Q: What chemical problem does this site pose for a binder?

A: The target, a type-4 uracil-DNA glycosylase from Bacteria candidate phyla, presents a largely helical surface where greasy side chains lie among lysines, arginines and aspartates. A binder has to cover the nonpolar parts while accommodating the charges around them. The structures here are computed, not measured, and so is every effect, which rests on how a structure prediction model scores the interface.

Q: These are the sequences, the second being a 63-residue minibinder.

Target: MDKKKFLDDIGKRVHNCKRCLLYKTATHGVPGEGDPNSAIMFVGEAPGRVEDETGRPFVGRAGMLLNKLLESINLSRESVFITSVVKHRPPKNRPPKPQEVKACSFWLTQQLSIIKPKLICTLGNFGLHYFLPKEKISKIHGTMKKITIDKKTFMIFPLYHPAAGLRSTRNKITLQEDFQKLKLEIKKYDVI

Starting design: DEDELVERFERELFVAISEFFDNGSTDSARKVLEEMNKHRKNERAKQYGKELLRLIELMEKSR

Folding the sequences together gives this model.
Amino acid sequence: MDKKKFLDDIGKRVHNCKRCLLYKTATHGVPGEGDPNSAIMFVGEAPGRVEDETGRPFVGRAGMLLNKLLESINLSRESVFITSVVKHRPPKNRPPKPQEVKACSFWLTQQLSIIKPKLICTLGNFGLHYFLPKEKISKIHGTMKKITIDKKTFMIFPLYHPAAGLRSTRNKITLQEDFQKLKLEIKKYDVI
Amino acid sequence: DEDELVERFERELFVAISEFFDNGSTDSARKVLEEMNKHRKNERAKQYGKELLRLIELMEKSR
């Protein structure tokens, strides 16, 4: 079965989506991109300015840091699937509201059921709380968790959002260390 | 209550899509659609029903 065909259909429908009010101020929907058959999926918060202008996930400054972190563990954007919980840019990059997250989760749920990654790397609190709503990122970042969604087991690897690494050298070092841990966990569990 | 209904249908939709990609079956998806149609006065359930029907048709064309 052709996962790419179904993900492309989701992409078209994200571009025209009116399930919340964010479409009124956004330029483009940002469905996500990458390998439809990827074992690894990265899930962030929401599009920023550059993502909104281009319709592509993680292509601004935080996205450039993400690319470097991926390269440091021999991964590329093309070898994984990258998306966010919310598919349209909130005005002025404000955090998405709870009702916007709930409305947009419709798309992430479908993407997960199609891709069926072994490993989901969350980038920041919104990605984390979609999967592990009661956890604190400061306590579990850089550690592997397992969850079950309707008889399917997924591994979760929480990470700080790359934007945090742009504002603080300490946070950037933490991200680099967590990615090295991620490399070891990928090997340990035969994710790829 | 409306949020709980939506969350229930999203979980059932996840299972239905997973079943299709595992074995090509649309039976779970059609069962979810039938249940959603019982809630047609709820605008979210009505919208989900339309989206699910379109998805089922795509699934069956691609088998």
């Amino acid at each position: 079965m052709d996962k790419k065909k179904f993900l492309d259909d989701i992409g078209k429908r994200v571009h025209n989506c009116k399930r919340c009010l964010l479409y009124k101020t956004a330029t483009h929907g940002v469905p996500g991109e990458g390998d439809p058959n990827s074992a690894i999926m990265f899930v962030g918060e929401a599009p920023g300015r550059v993502e909104d202008e281009t319709g592509r996930p993680f292509v601004g400054r935080a996205g450039m840091l993400l690319n470097k972190l991926l390269e440091s563990i021999n991964l590329s954007r093309e070898s994984v699937f990258i998306t966010s919980v919310v598919k349209h840019r909130p005005p002025k990059n404000r955090p998405p509201k709870p009702q916007e997250v709930k409305a947009c989760s419709f798309w992430l749920t479908q993407q997960l059921s199609i891709i069926k990654p072994k490993l989901i790397c969350t980038l920041g609190n919104f990605g984390l709380h979609y999967f592990l709503p009661k956890e604190k990122i400061s306590k579990i970042h850089g550690t592997m968790k397992k969850i079950t969604i309707d008889k399917k087991t997924f591994m979760i690897f929480p990470l700080y959002h790359p934007a945090a690494g742009l504002r603080s050298t300490r946070n950037k070092i933490t991200l680099q260390e967590d990615f090295q841990k991620l490399k070891l966990e990928i090997k340990k569990y035969d994710v790829i | 209550d409306e949020d709980e209904l939506v969350e229930r249908f999203e979980r059932e939709l996840f299972v239905a899509i997973s079943e299709f990609f595992d074995n090509g079956s649309t039976d779970s998806a059609r069962k979810v659609l039938e249940e959603m149609n019982k809630h047609r006065k709820n605008e979210r359930a009505k919208q989900y029903g339309k989206e699910l029907l379109r998805l089922i048709e795509l699934m069956e064309k691609s088998r």

The starting design is the current lead, and mutations always refer to the binder. What does Phe14Leu + Glu51Asn do?

A: Phe14, in the binder's first helix, rests against the target's Thr109, Leu112, Ser113, Ile149 and Phe154. Glu51, in the third helix, forms a salt bridge with target Arg13 and touches Phe106. The design is a poorer predicted binder, with no reliable docked arrangement. Leucine may underfill the ring's space, but the two effects cannot be separated.

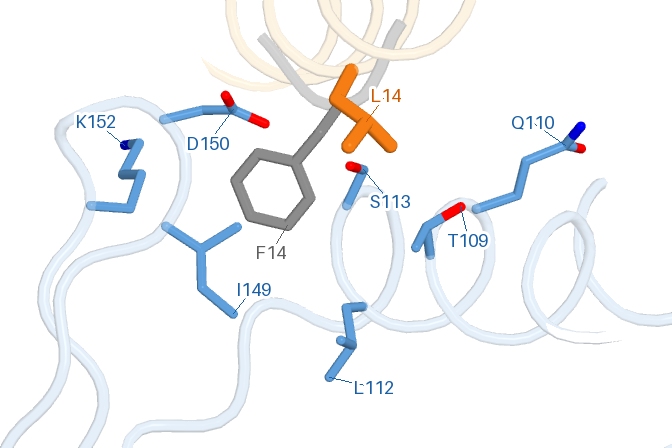
Phe14Leu is shown near target Thr109, Leu112 and Ile149, with the old side chain gray, the new one orange and target residues blue. In every panel, a dashed line is a polar contact in that particular model; some don't hold up in repeat predictions, and the text doesn't count them.

Q: And Glu7Gln + Glu51Ala?

A: Glu7, in the first helix, only grazes the target's Lys102, while Glu51 pairs with its Arg13. The combination is predicted to be deleterious, and the binder's placement becomes uncertain. Since Glu7 makes so little contact, shortening position 51 is the likelier cause.

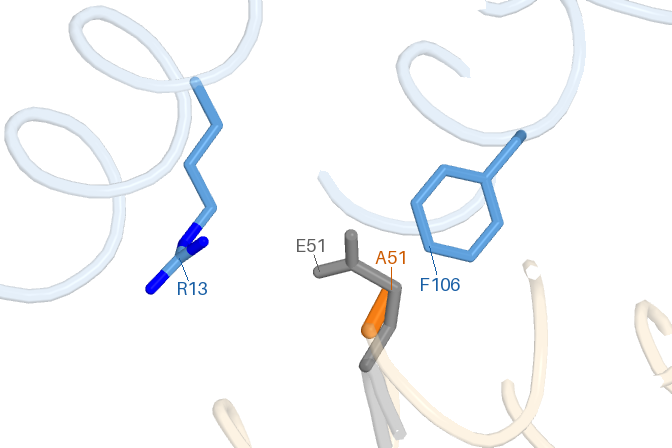
Glu51Ala is shown beside target Arg13 and Phe106.

Q: What about Phe14Tyr + Phe20Trp?

A: Phe14 occupies the patch around target Leu112 and Ile149, and Phe20, further along its helix, meets target Met1 and Phe6. This design is inferior by the score and yields no dependable complex. Both side chains stay aromatic but grow and gain a polar group, which might fit these nonpolar surroundings badly.

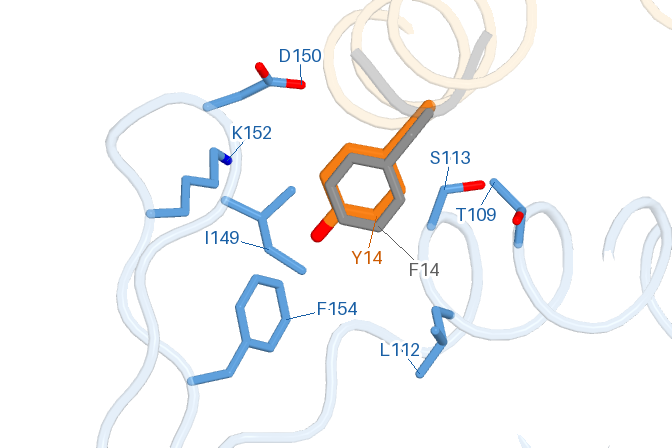
Phe14Tyr is shown with target Leu112, Ile149 and Phe154.

Q: How does Glu10Phe + Phe21Leu fare?

A: In the first helix, Glu10 hydrogen-bonds to the target's Ser105, and Phe21 lies against its Met1, Lys3, Phe6 and Ile114. The pair is predicted to weaken binding, and no trustworthy contacts emerge. Phenylalanine cannot make the serine hydrogen bond, which offers one possible reason.

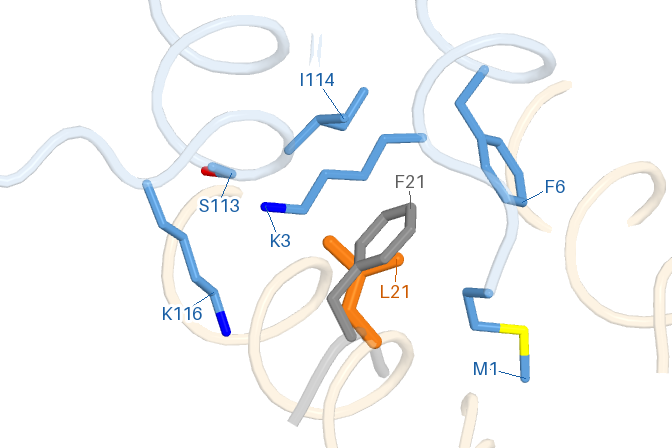
Phe21Leu is shown among target Met1, Lys3, Phe6 and Ile114.

Q: What happens with Glu51Asn + Arg54Gln?

A: Both sit in the third helix. Glu51 pairs with target Arg13, and Arg54 pairs with target Asp9 while lying near Arg13's like charge. The design is expected to be a weaker binder, without a well-defined position on the target. Two neighboring salt bridges go, perhaps with nothing gained in exchange.

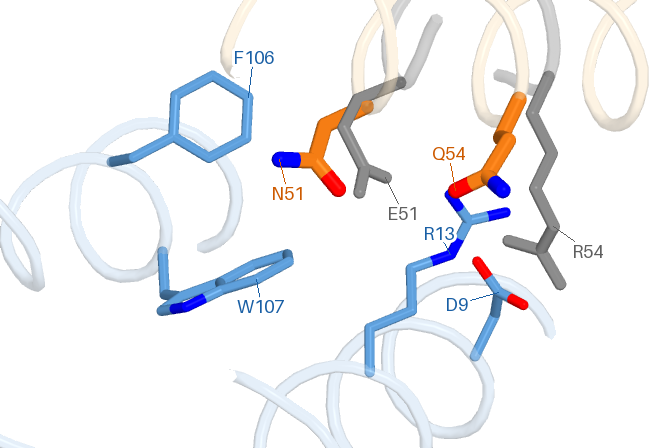
Glu51Asn and Arg54Gln are shown facing target Asp9, Arg13 and Phe106.

Q: And Phe20Glu + Phe21Leu?

A: These adjacent rings both cover the target's Met1 and Phe6, with Phe21 also reaching Lys3 and Ile114. Replacing them gives a poorer predicted binder whose docking is unresolved. A carboxylate is plausibly a bad partner for methionine and phenylalanine, though Leu21 may contribute.

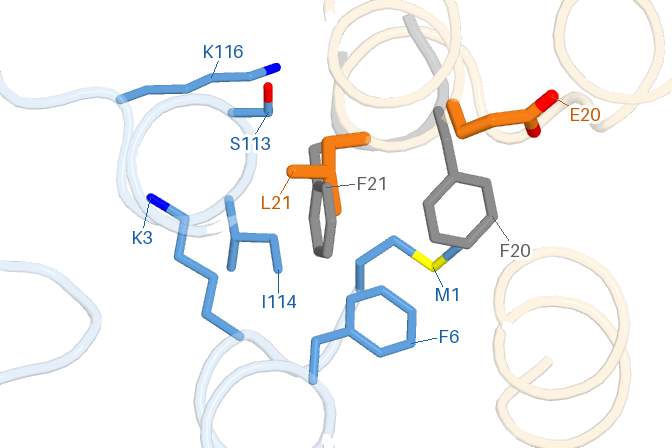
Phe20Glu and Phe21Leu are shown near target Met1, Phe6 and Ile114.

Q: What does Tyr48Arg + Leu58Ile do?

A: In the third helix, Tyr48 leans on the target's Arg19 and Phe106, and Leu58 on its Phe6 and Asp9. The mutations are predicted to be deleterious, leaving no credible bound structure. Arg48 could repel Arg19, and isoleucine, which branches close to the backbone, suits a helix less well than leucine.

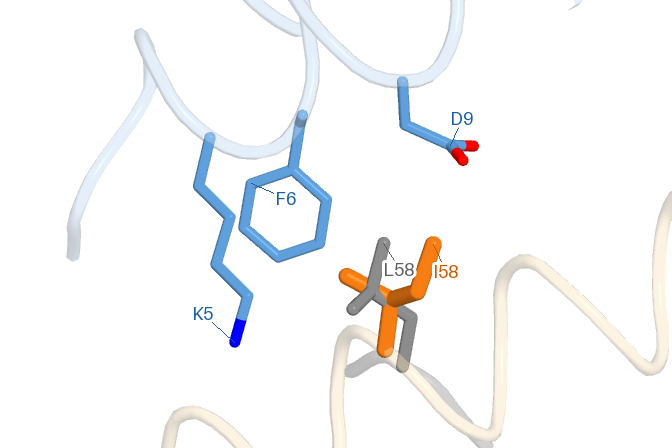
Leu58Ile is shown beside target Lys5, Phe6 and Asp9.

Q: How about Gly24Ser + Leu58Ala?

A: Gly24, in a binder loop, just brushes target Met1, and Leu58 covers target Phe6 and Asp9. By the score this design is inferior, and its orientation is uncertain. Alanine probably leaves part of Phe6 uncovered, although the loop may also need glycine's flexibility.

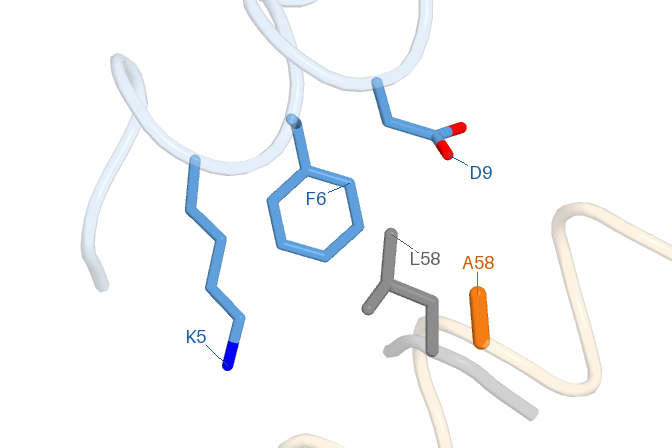
Leu58Ala is shown with target Lys5, Phe6 and Asp9.

Q: What about Phe21Met + Tyr48Asp?

A: Phe21 contacts the target's Met1, Lys3, Phe6 and Ile114, and Tyr48 its Arg19 and Phe106. The design is a far better predicted binder and becomes the current lead, carrying both mutations forward. Asp48 forms a salt bridge with Arg19 and still touches Phe106, while Met21 keeps Met1, Lys3 and Ile114.

Elsewhere, the binder's Glu10 gains a hydrogen bond to the Phe106 backbone, its Leu13 reaches Phe106, and its Phe14 reaches target Asp150. Binder Glu51 loses Phe106, and Ser62 loses Phe6. Charge pairing is an attractive explanation, consistent with the Arg48 result, but flexible methionine may matter too.

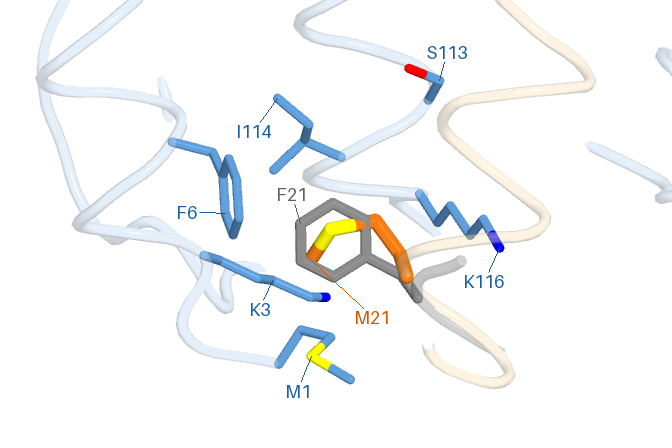
Phe21Met is shown among target Met1, Lys3, Phe6 and Ile114.

Q: What does Phe14Leu + Met59Lys do to this lead?

A: Phe14 spans the patch that includes target Leu112, Ile149 and Phe154, and Met59, in the third helix, lies on target Phe6. The design is expected to be a much weaker binder, with no reliable placement. A smaller side chain at 14 and a charge beside Phe6 could each erode nonpolar packing.

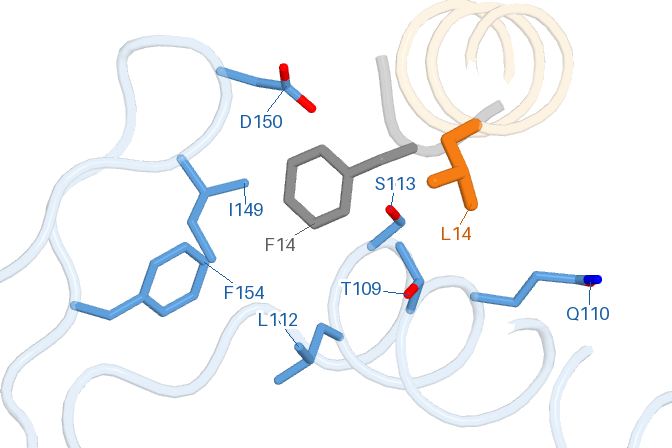
Phe14Leu is shown against target Leu112, Ile149, Asp150 and Phe154.

Q: And Asp22Glu + Arg44Asp?

A: Asp22, at the end of the first helix, pairs with target Lys116. Arg44, in the third, lies along target Arg19 and hydrogen-bonds to its backbone despite their like charges. These mutations are predicted to weaken binding greatly. Glu22 keeps the salt bridge, but Asp44 makes no lasting contact, and binder Ile17 loses target Ile114. Arginine's reach and hydrogen bond may outweigh the repulsion, though Glu22 could share responsibility.

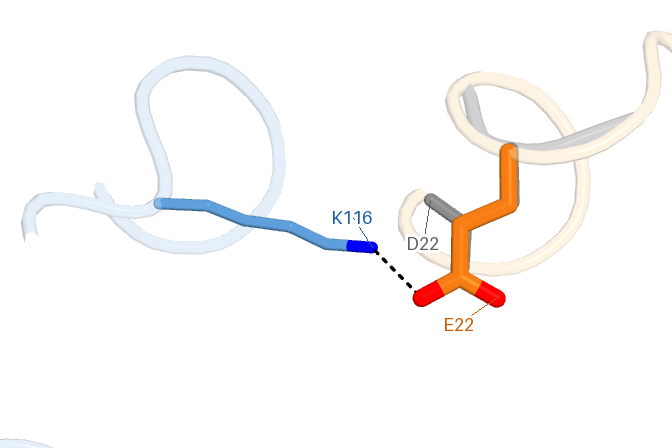
Asp22Glu is shown with target Lys116.

Q: How does Phe14Ser + Ile17Gln fare?

A: Phe14 sits on the patch around target Leu112, and Ile17, a turn away, touches target Gln110, Ser113 and Ile114. The result is far inferior by the score. Ser14 only skims Thr109, Ser113 and Asp150. Gln17 hydrogen-bonds to Ser113 and the Gln110 backbone and still touches Ile114. Binder Glu10 trades Ser105 for a salt bridge with target Arg19, while binder Arg44 loses its grip there. The new polar contacts apparently cannot replace the lost nonpolar burial.

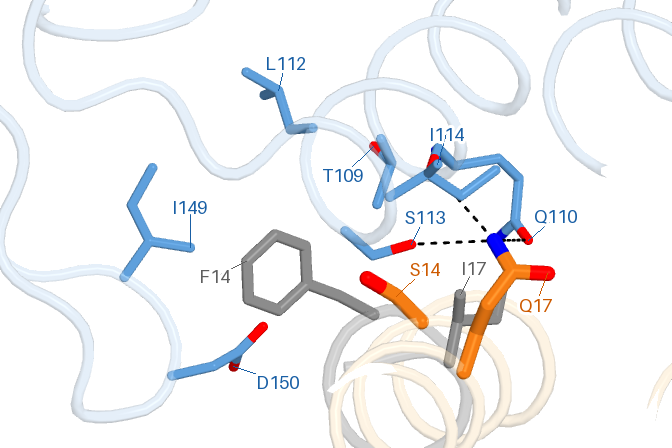
Phe14Ser and Ile17Gln are shown near target Gln110, Leu112, Ser113 and Ile114.

Q: What happens with Glu10Lys + Glu51His?

A: Glu10 hydrogen-bonds to the target's Ser105 and the backbone of Phe106, and Glu51 pairs with its Arg13. This combination is predicted to strengthen binding, so both mutations join the current lead. Lys10 keeps the Ser105 bond and lies along Phe106 and Thr109. His51 nestles against Arg13, Phe106, Trp107 and Gln110, hydrogen-bonding to the last. Binder Met21 and Ser62 lose touch with target Lys3 and Lys5, respectively.

The salt bridge at 51 thus seems dispensable when a ring supplies packing that alanine or asparagine may lack. Neither mutation can be credited alone.

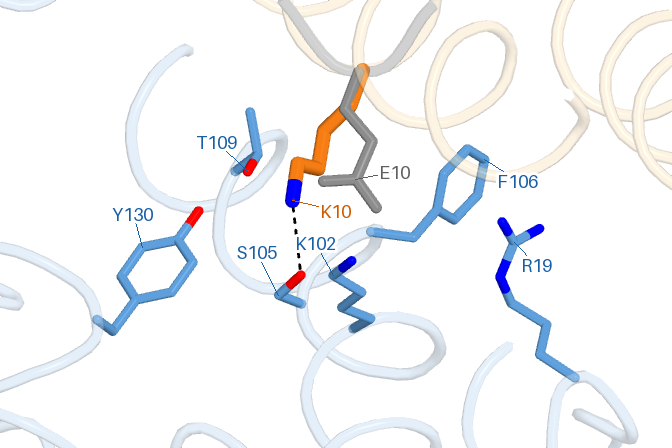
Glu10Lys is shown beside target Ser105, Phe106 and Thr109.

Q: What about Asp22Lys + Met59Asn?

A: In this lead, Asp22 bridges the target's Lys116 and Lys152, and Met59 covers its Phe6. The design is a far poorer predicted binder, with no convincing complex. Lys22 would face two positive charges, and asparagine offers Phe6 little nonpolar surface, so either could be responsible.

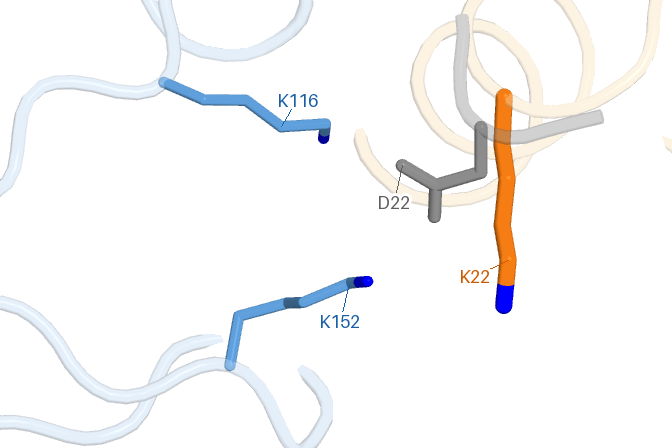
Asp22Lys is shown with target Lys116 and Lys152.

Q: And Asp3Asn + Arg54Lys?

A: Asp3, early in the first helix, pairs with target Lys102. Arg54 pairs with target Asp9 and rests against Arg13. The pair is predicted to be about neutral, and the current lead stays. Asn3 only grazes Lys102, Lys54 keeps just the Arg13 contact, and binder Met21 regains target Lys3. Both salt bridges vanish at little apparent cost, perhaps because water competes for such charges.

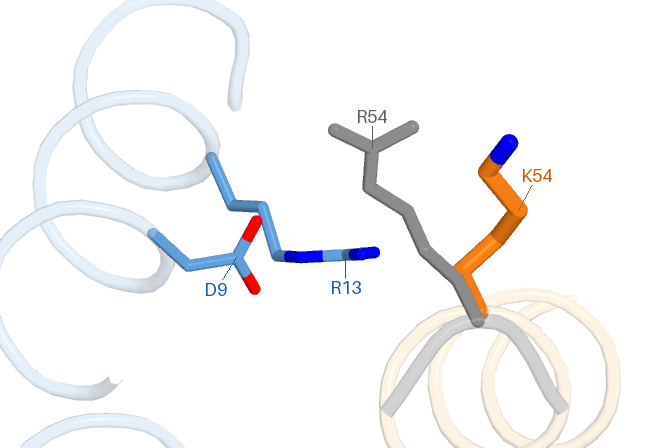
Arg54Lys is shown near target Asp9 and Arg13.

Q: What does Val15Thr + Leu55Val do?

A: Val15, in the first helix, touches target Asp150, and Leu55, in the third, touches target Phe6. Predicted binding is essentially unchanged, so neither mutation is kept. Thr15 adds a hydrogen bond to Asp150, and binder Ser18 gains one to target Lys116, while Val55 hardly reaches Phe6. Gains and losses may cancel, or each may be small.

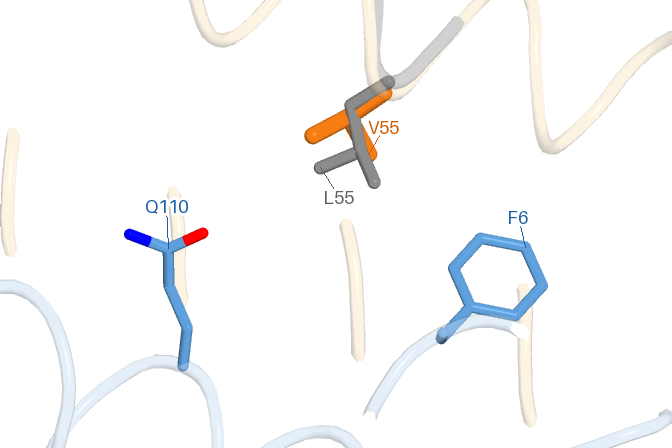
Leu55Val is shown with target Phe6 and Gln110.

Q: Which design is best overall?

A: The one carrying Glu10Lys + Phe21Met + Tyr48Asp + Glu51His. It is a far better predicted binder than the start, with a confidently modelled interface.

Final design: DEDELVERFKRELFVAISEFMDNGSTDSARKVLEEMNKHRKNERAKQDGKHLLRLIELMEKSR

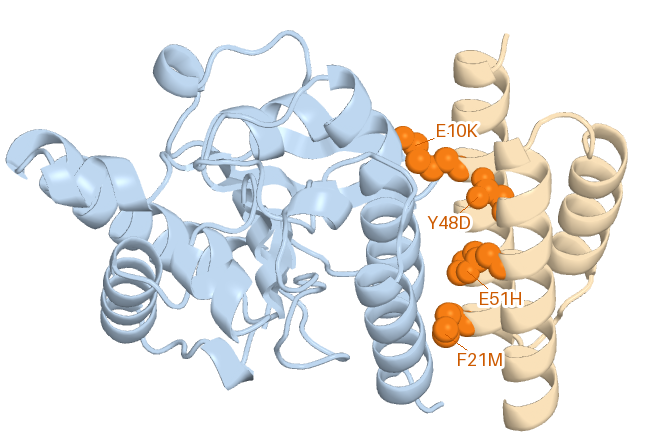
The final complex is shown with the target pale blue, the binder pale orange and the side chains that differ from the start as orange spheres.

Q: What does this target want from a binder?

A: All mutations come in pairs, so individual preferences are inferences. The predictions favor nonpolar coverage in two places. Binder Phe14 and Ile17 cover the region around target Leu112, Ser113 and Ile149, while binder Phe20, Met21, Leu58 and Met59 surround target Phe6.

Between these, they favor side chains that both pack and hydrogen-bond, with Lys10 and His51 flanking target Phe106. They also favor Asp48 and Arg44 at target Arg19, and Asp22 facing target Lys116 and Lys152. Binder positions 3, 15, 54 and 55 appear more tolerant.

The predictions argue against replacing Phe14 with leucine, tyrosine or serine, putting polar side chains at 20 or 59, shortening 44, 51 or 58, and placing positive charges at 22 or 48.